Mutations in a minibinder designed against profilin

The target was profilin, with the sequence: MDTKGEKQPAEVGTLVGKDRSSFFVNGLTLGGQKCSVIRDSMMQEGDFTMDLRTKSSCGAPTFNITVTLTTKTLVLLMGKEGIHGGTINKKCHEMASHLRRSQY

The starting minibinder had the sequence: DIKETIKIIKDALREFYEENKKEGFNHFRIVWITELEGGKYLIFYLDDKGNIKVIISDDPDEGLKEFREKIKNQ

Backbone model:
Amino acid sequence: MDTKGEKQPAEVGTLVGKDRSSFFVNGLTLGGQKCSVIRDSMMQEGDFTMDLRTKSSCGAPTFNITVTLTTKTLVLLMGKEGIHGGTINKKCHEMASHLRRSQY
Amino acid sequence: DIKETIKIIKDALREFYEENKKEGFNHFRIVWITELEGGKYLIFYLDDKGNIKVIISDDPDEGLKEFREKIKNQ
């Protein structure tokens, strides 16, 4: 029961959790930054990525983020303003491959 | 050993950065979270000068907040 006592769904836990559908409706946060989930392929072999976009408030710019897992790490790559999500996804894949060669 | 883990990951990130900087890699902000033994987390990021920084935290959510504060004006 978690009305007031305690709770804090871990943001990272949401990214790697078994529930892969609620965040499409509810969004998620990273470091308190609200994000929309654009695409989830974390359970897809050969991909293991998840694409997010920060939610804007008051005309602030949005940023695209890709999340991927390696054996020992969770990698989040965020593009600066204007960087297309597909580019970020590609680079995140490359970074994960680089880490795997270092046994991470 | 936390110092050894930091070195290995920093070296990997530096290699990746050098291989990709000609392709505009400086348009990315890297946040890299890894779990250490004992439940600590390392969060690696590039600052706007290309230096690799690390945040050590017992709570990755708090580490991500600290990352956001450090890059707020970059």

Nothing was measured in the lab, and all structures and effects on binding are computed predictions.

Trial 1 changed the binder's E to F at position 19, F to M at position 28 and R to V at position 68, and the complex was predicted to form far less readily. Binder F28 had rested against target L77, I83, I88 and K91, and R68 had hydrogen-bonded to target G31 and Q33, while E19 only grazed target H98. Disturbing two anchors may explain the drop, but the variant could not be placed reliably. The starting design remained the running best.

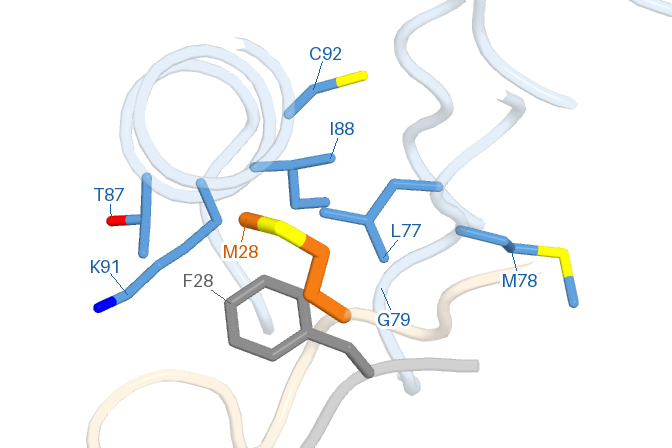
F to M at position 28, overlaid on the earlier pose near target L77, I88 and K91, with the old side chain gray, the new one orange and target residues blue. The close-ups each come from a single predicted structure, whose polar contacts are dashed; the text goes by what most predictions agree on, which may be fewer bonds.

Trial 2 made H to D at position 27, and the variant was predicted to bind tighter than the running best, which it replaced. Both versions of this loop residue shared a backbone hydrogen bond with target K80 and touched target I83. The contacts did not explain the gain, although a negative charge beside that lysine plausibly helped.

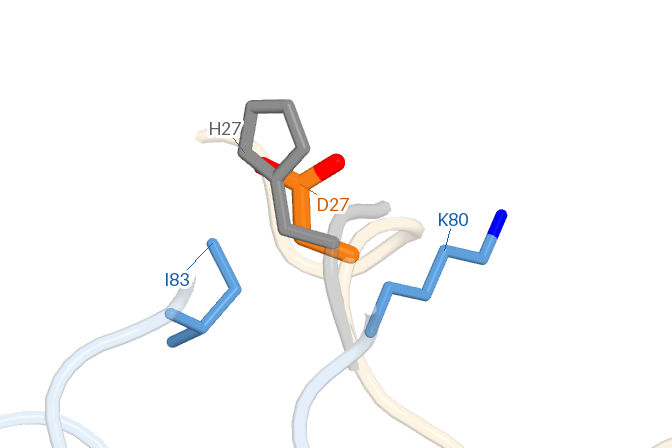
H to D at position 27, beside target K80 and I83.

In trial 3, as a result of I to V at position 71, predicted affinity decreased. The isoleucine, in the binder's second helix, had just reached target M78, and the shorter valine made no lasting contact. This suggested that reach mattered here, and the mutation was dropped.

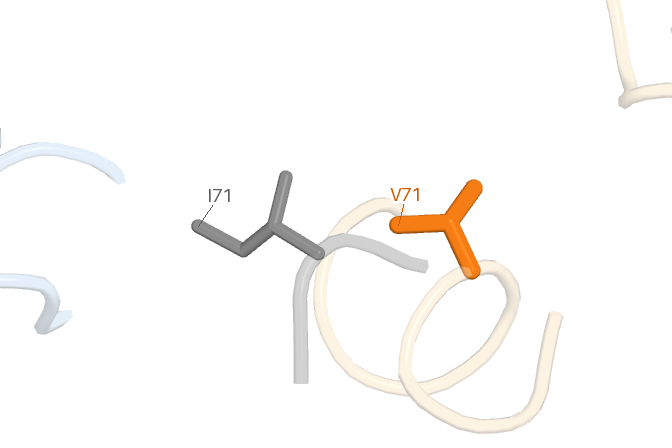
I to V at position 71, with the old binder overlaid on the new pose.

When trial 4 made R to Q at position 29, the complex was predicted to form less readily. This residue in the binder's first strand kept its backbone pairing with target M78, and glutamine lay against target K80 without arginine's like charge. However, binder I30 lost contact with target M95, which may have outweighed that relief. Arginine stayed.

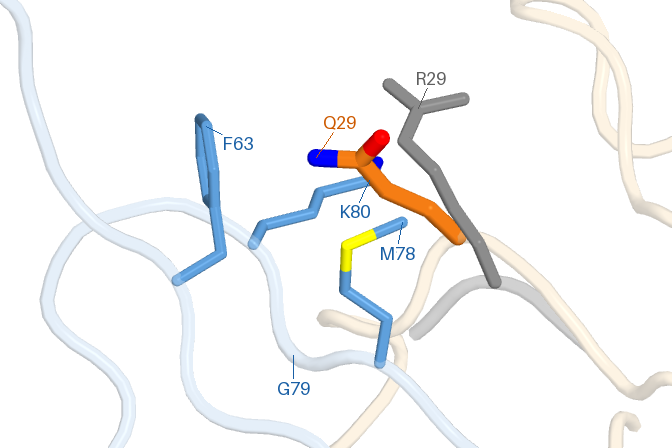
R to Q at position 29, near target F63, M78 and K80.

Trial 5 combined R to K at position 29, D to Y at position 58 and D to N at position 61, and the variant was predicted to bind far more weakly than the running best. Binder D58, in a loop, had made no stable contact, whereas D61, in the second helix, had hydrogen-bonded to the backbone of target E11. Lysine preserved the charge at position 29. With no dependable model of the complex, the cause remained open, and all three were discarded.

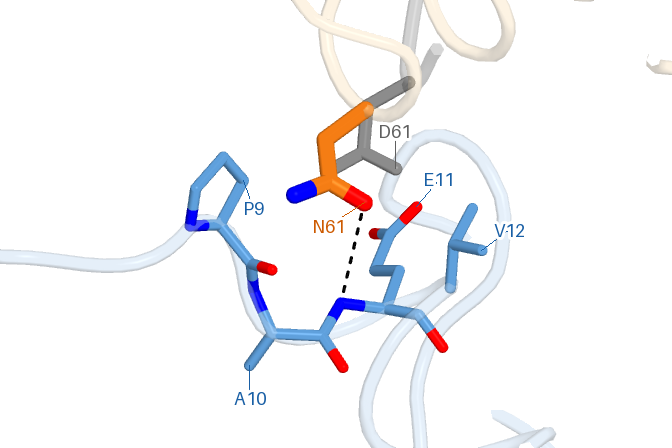
D to N at position 61, near target P9, A10, E11 and V12.

In trial 6, with R to Y at position 29 and V to L at position 31, predicted affinity increased, and both were carried forward. The two strand residues kept their backbone bonds to target M78 and L76. Tyrosine lay against target M78 and K80, replacing a repelling charge with a broad ring, while leucine offered target L76 a larger nonpolar side chain. The pairing also extended to binder E35 and target K72. Either mutation, or both, could have been responsible.

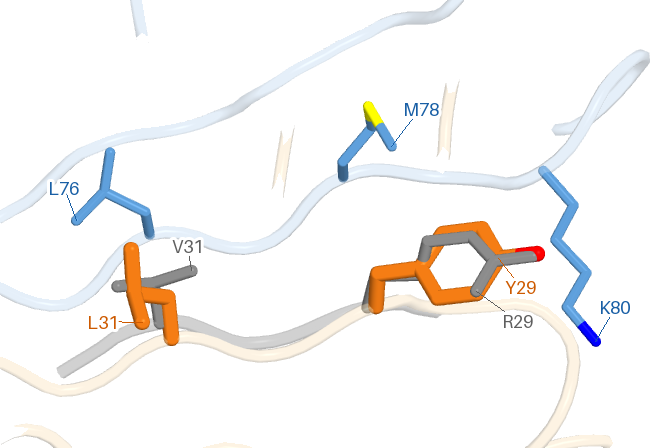
R to Y at position 29 and V to L at position 31, with target L76, M78 and K80.

When trial 7 made D to K at position 27, the complex was predicted to form far less readily. The backbone bond to target K80 and the contact with target I83 survived, though binder E35 lost its pairing with target K72. Aspartate, which was retained, had now outperformed both histidine and lysine, consistent with a preference for negative charge beside target K80.

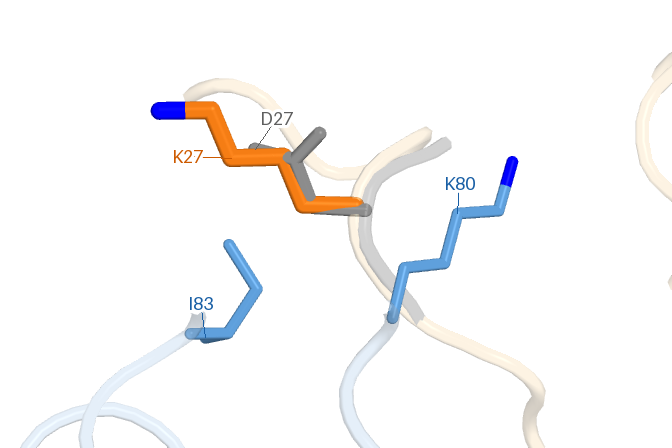
D to K at position 27, beside target K80 and I83.

Trial 8 made L to F at position 31, T to P at position 34 and D to N at position 61, giving a variant predicted to bind far more weakly than the running best. It had no reliable pose and was dropped. Binder L31 had paired with target L76, T34 had hydrogen-bonded to target T73, and D61 to the backbone of target A10, E11 and V12. Crowding by phenylalanine, distortion of the strand by proline and weaker hydrogen bonding by asparagine were all possible causes.

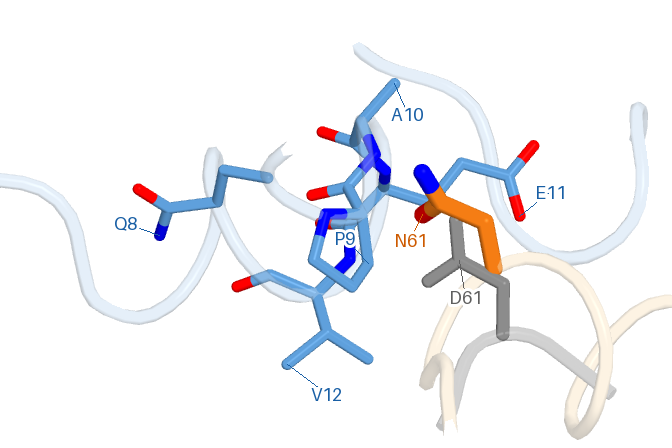
D to N at position 61, overlaid on the earlier pose near target A10, E11 and V12.

In trial 9, following F to Y at position 28, F to Y at position 67 and R to K at position 68, predicted affinity fell sharply. Binder Y28 kept its nonpolar partners but lost target K91. In the second helix, F67 had covered target L76 and M78, and R68 had engaged target G31 and Q33, yet neither replacement held a contact. These seemingly conservative mutations probably loosened that helix's grip, and none was kept.

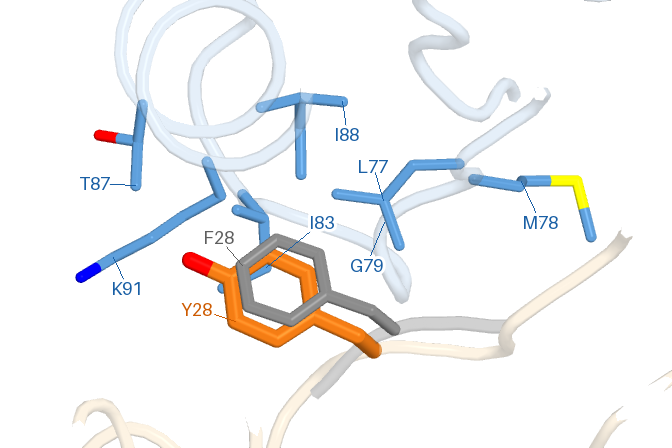
F to Y at position 28, among target L77, I83, I88 and K91.

When trial 10 made N to R at position 26 and I to L at position 71, the complex was predicted to form less readily. Binder N26 had formed a backbone hydrogen bond to target K80, which arginine merely brushed, while leucine kept isoleucine's contacts with target Q33, F63 and M78. The lost bond and added positive charge made the loop mutation the likelier cause. The running best was unchanged.

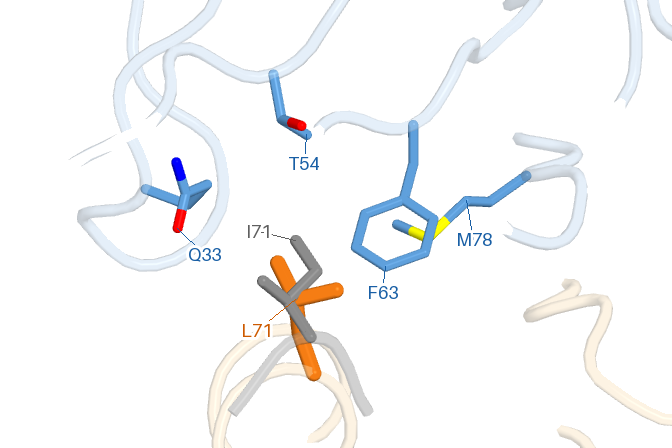
I to L at position 71, near target Q33, T54, F63 and M78.

Trial 11 combined A to S at position 12, N to S at position 20 and I to L at position 71, and the variant was predicted to bind tighter than the running best. In the binder's first helix, S12 added a side-chain hydrogen bond to target H98, and S20 preserved the bond to target K91. Binder L71 kept the same partners. The new bond may have helped, despite some lost packing at binder F28 and W32, but no mutation was tested alone. All three were carried forward.

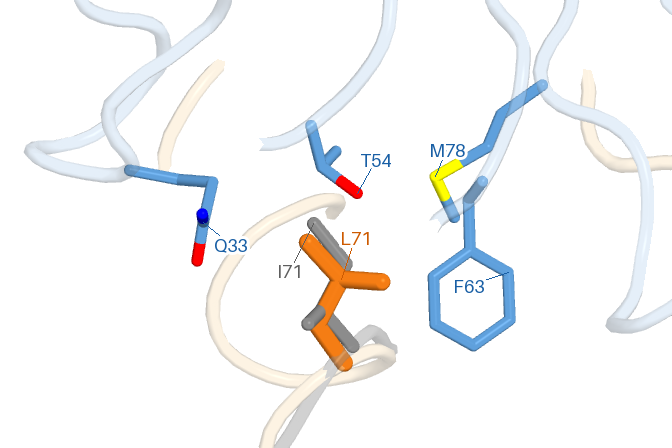
I to L at position 71, with target Q33, T54, F63 and M78.

In trial 12, as a result of W to I at position 32, predicted affinity increased, giving a new running best. Tryptophan had touched target T73, L99 and Y104, whereas isoleucine settled among target T73, V75, M95 and L99. The smaller, branched side chain, well suited to a strand, seemed to fit this mostly nonpolar patch better. Binder I9 also reached target L99 and binder T5 hydrogen-bonded to target Y104, although binder S12 traded its bonds to target H98 for simple contact.

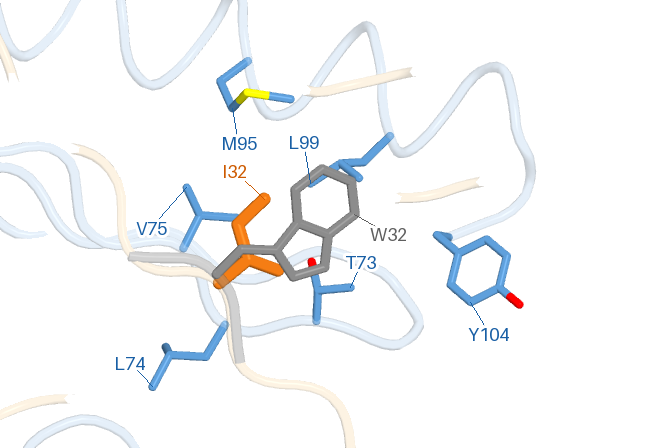
W to I at position 32, among target T73, V75, M95, L99 and Y104.

When trial 13 made S to R at position 20, L to V at position 31 and T to V at position 34, the complex was predicted to form less readily. Arginine replaced a hydrogen bond to target K91 with a like charge beside it. Binder V31 still paired with target L76, but V34 lacked threonine's bond to the backbone of target K72. Repulsion and lost hydrogen bonds plausibly contributed, and the variant was set aside.

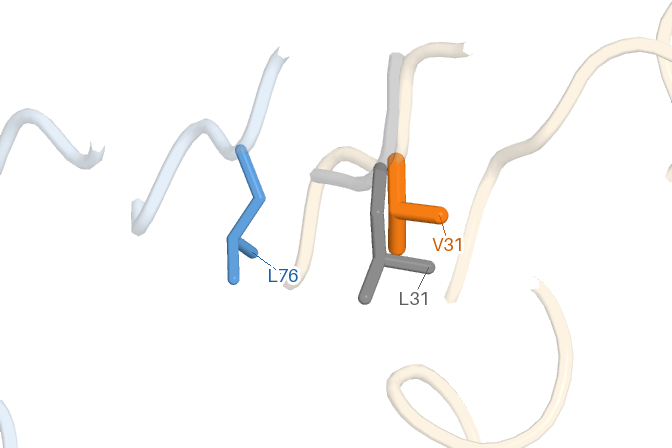
L to V at position 31, beside target L76.

Trial 14 made I to Y at position 8, D to V at position 27 and L to I at position 64, and the variant was predicted to bind more weakly than the running best. Binder Y8 gained hydrogen bonds to target H98 and S102. However, valine gave up the backbone bond and the salt bridge that binder D27 by then made with target K80, and binder I64 lost contact with target E11. The losses apparently outweighed the gains, and none was kept.

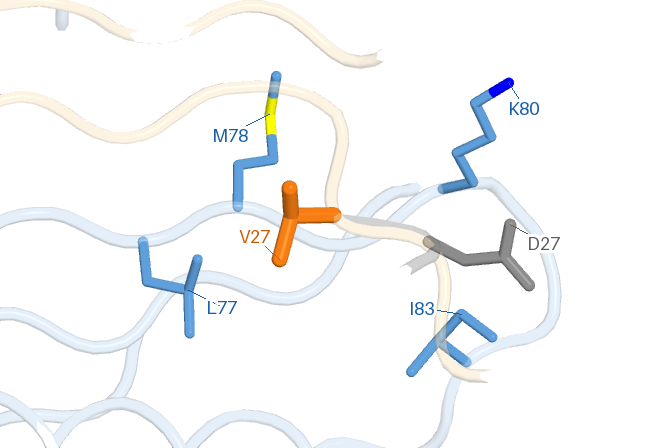
D to V at position 27, near target L77, K80 and I83.

In trial 15, with I to Q at position 32 and L to Y at position 71, predicted affinity decreased. Glutamine kept only target T73, losing target V75, M95 and L99, as might be expected of a polar group on a greasy patch. Tyrosine gained a hydrogen bond to the backbone of target L30 but lost target F63. Reduced nonpolar packing was the likely cost, and both were dropped.

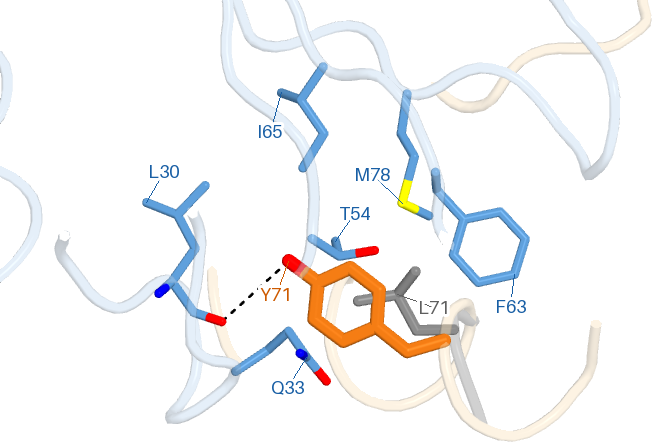
L to Y at position 71, near target L30, Q33, F63 and M78.

When trial 16 made T to E at position 34, L to N at position 64 and K to Q at position 65, the complex was predicted to form about as readily. Binder position 34 exchanged a hydrogen bond to target K72 for contact with target Y104, N64 hydrogen-bonded to target E11, and Q65 rested more fully on target G31. These changes may have cancelled out, and the running best stood.

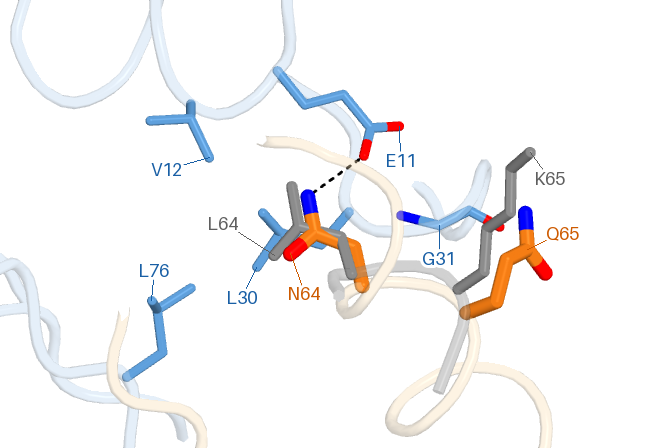
L to N at position 64 and K to Q at position 65, near target E11, L30 and G31.

Trial 17 made E to N at position 15, and the variant and the running best were predicted to bind about equally. Glutamate, in the binder's first helix, had leaned on target H98, which asparagine hardly reached. That contact seemed to contribute little, and the mutation was not adopted.

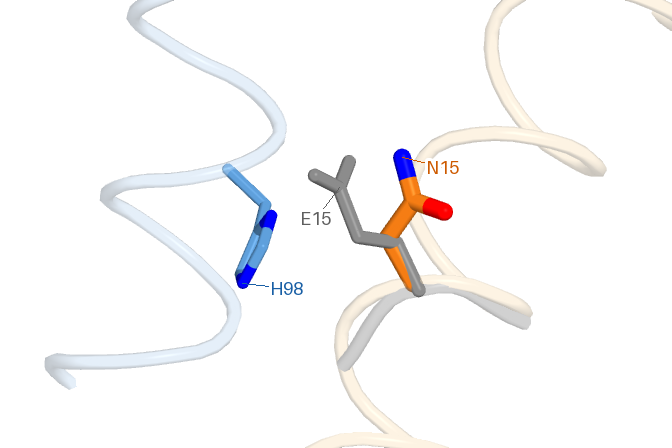
E to N at position 15, beside target H98.

The best design overall came from trial 12 and was predicted to bind far better than the start. It carried the new residues S12, S20, D27, Y29, L31, I32 and L71.

Its sequence was: DIKETIKIIKDSLREFYEESKKEGFNDFYILIITELEGGKYLIFYLDDKGNIKVIISDDPDEGLKEFREKLKNQ

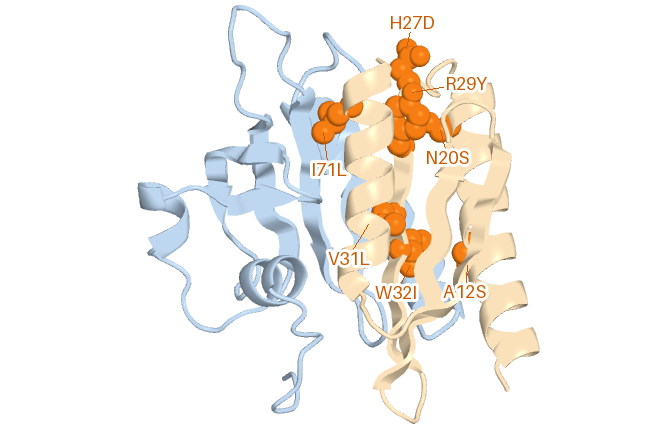
The final complex, with profilin pale blue, the binder pale orange and side chains that differ from the start as orange spheres.

Overall, the predictions favored a binder strand whose backbone at positions 27, 29, 31 and 33 paired with target K80, M78, L76 and L74. Along it, the clearest preferences were aspartate at position 27, beside target K80, and a compact nonpolar isoleucine at position 32, against target V75, M95 and L99. Tyrosine at 29 and leucine at 31 were favored as a pair.

Evidence elsewhere came mostly from combined mutations. It pointed to small hydrogen-bonding side chains at binder positions 12 and 20, phenylalanine at 28 and 67, aspartate at 61 facing the target backbone, arginine at 68, and a nonpolar side chain at 71 long enough to reach target M78. The predictions argued against positive charge near target K80 or K91, against polar groups on the nonpolar patches, and against gaining hydrogen bonds at the expense of strand pairing or buried packing.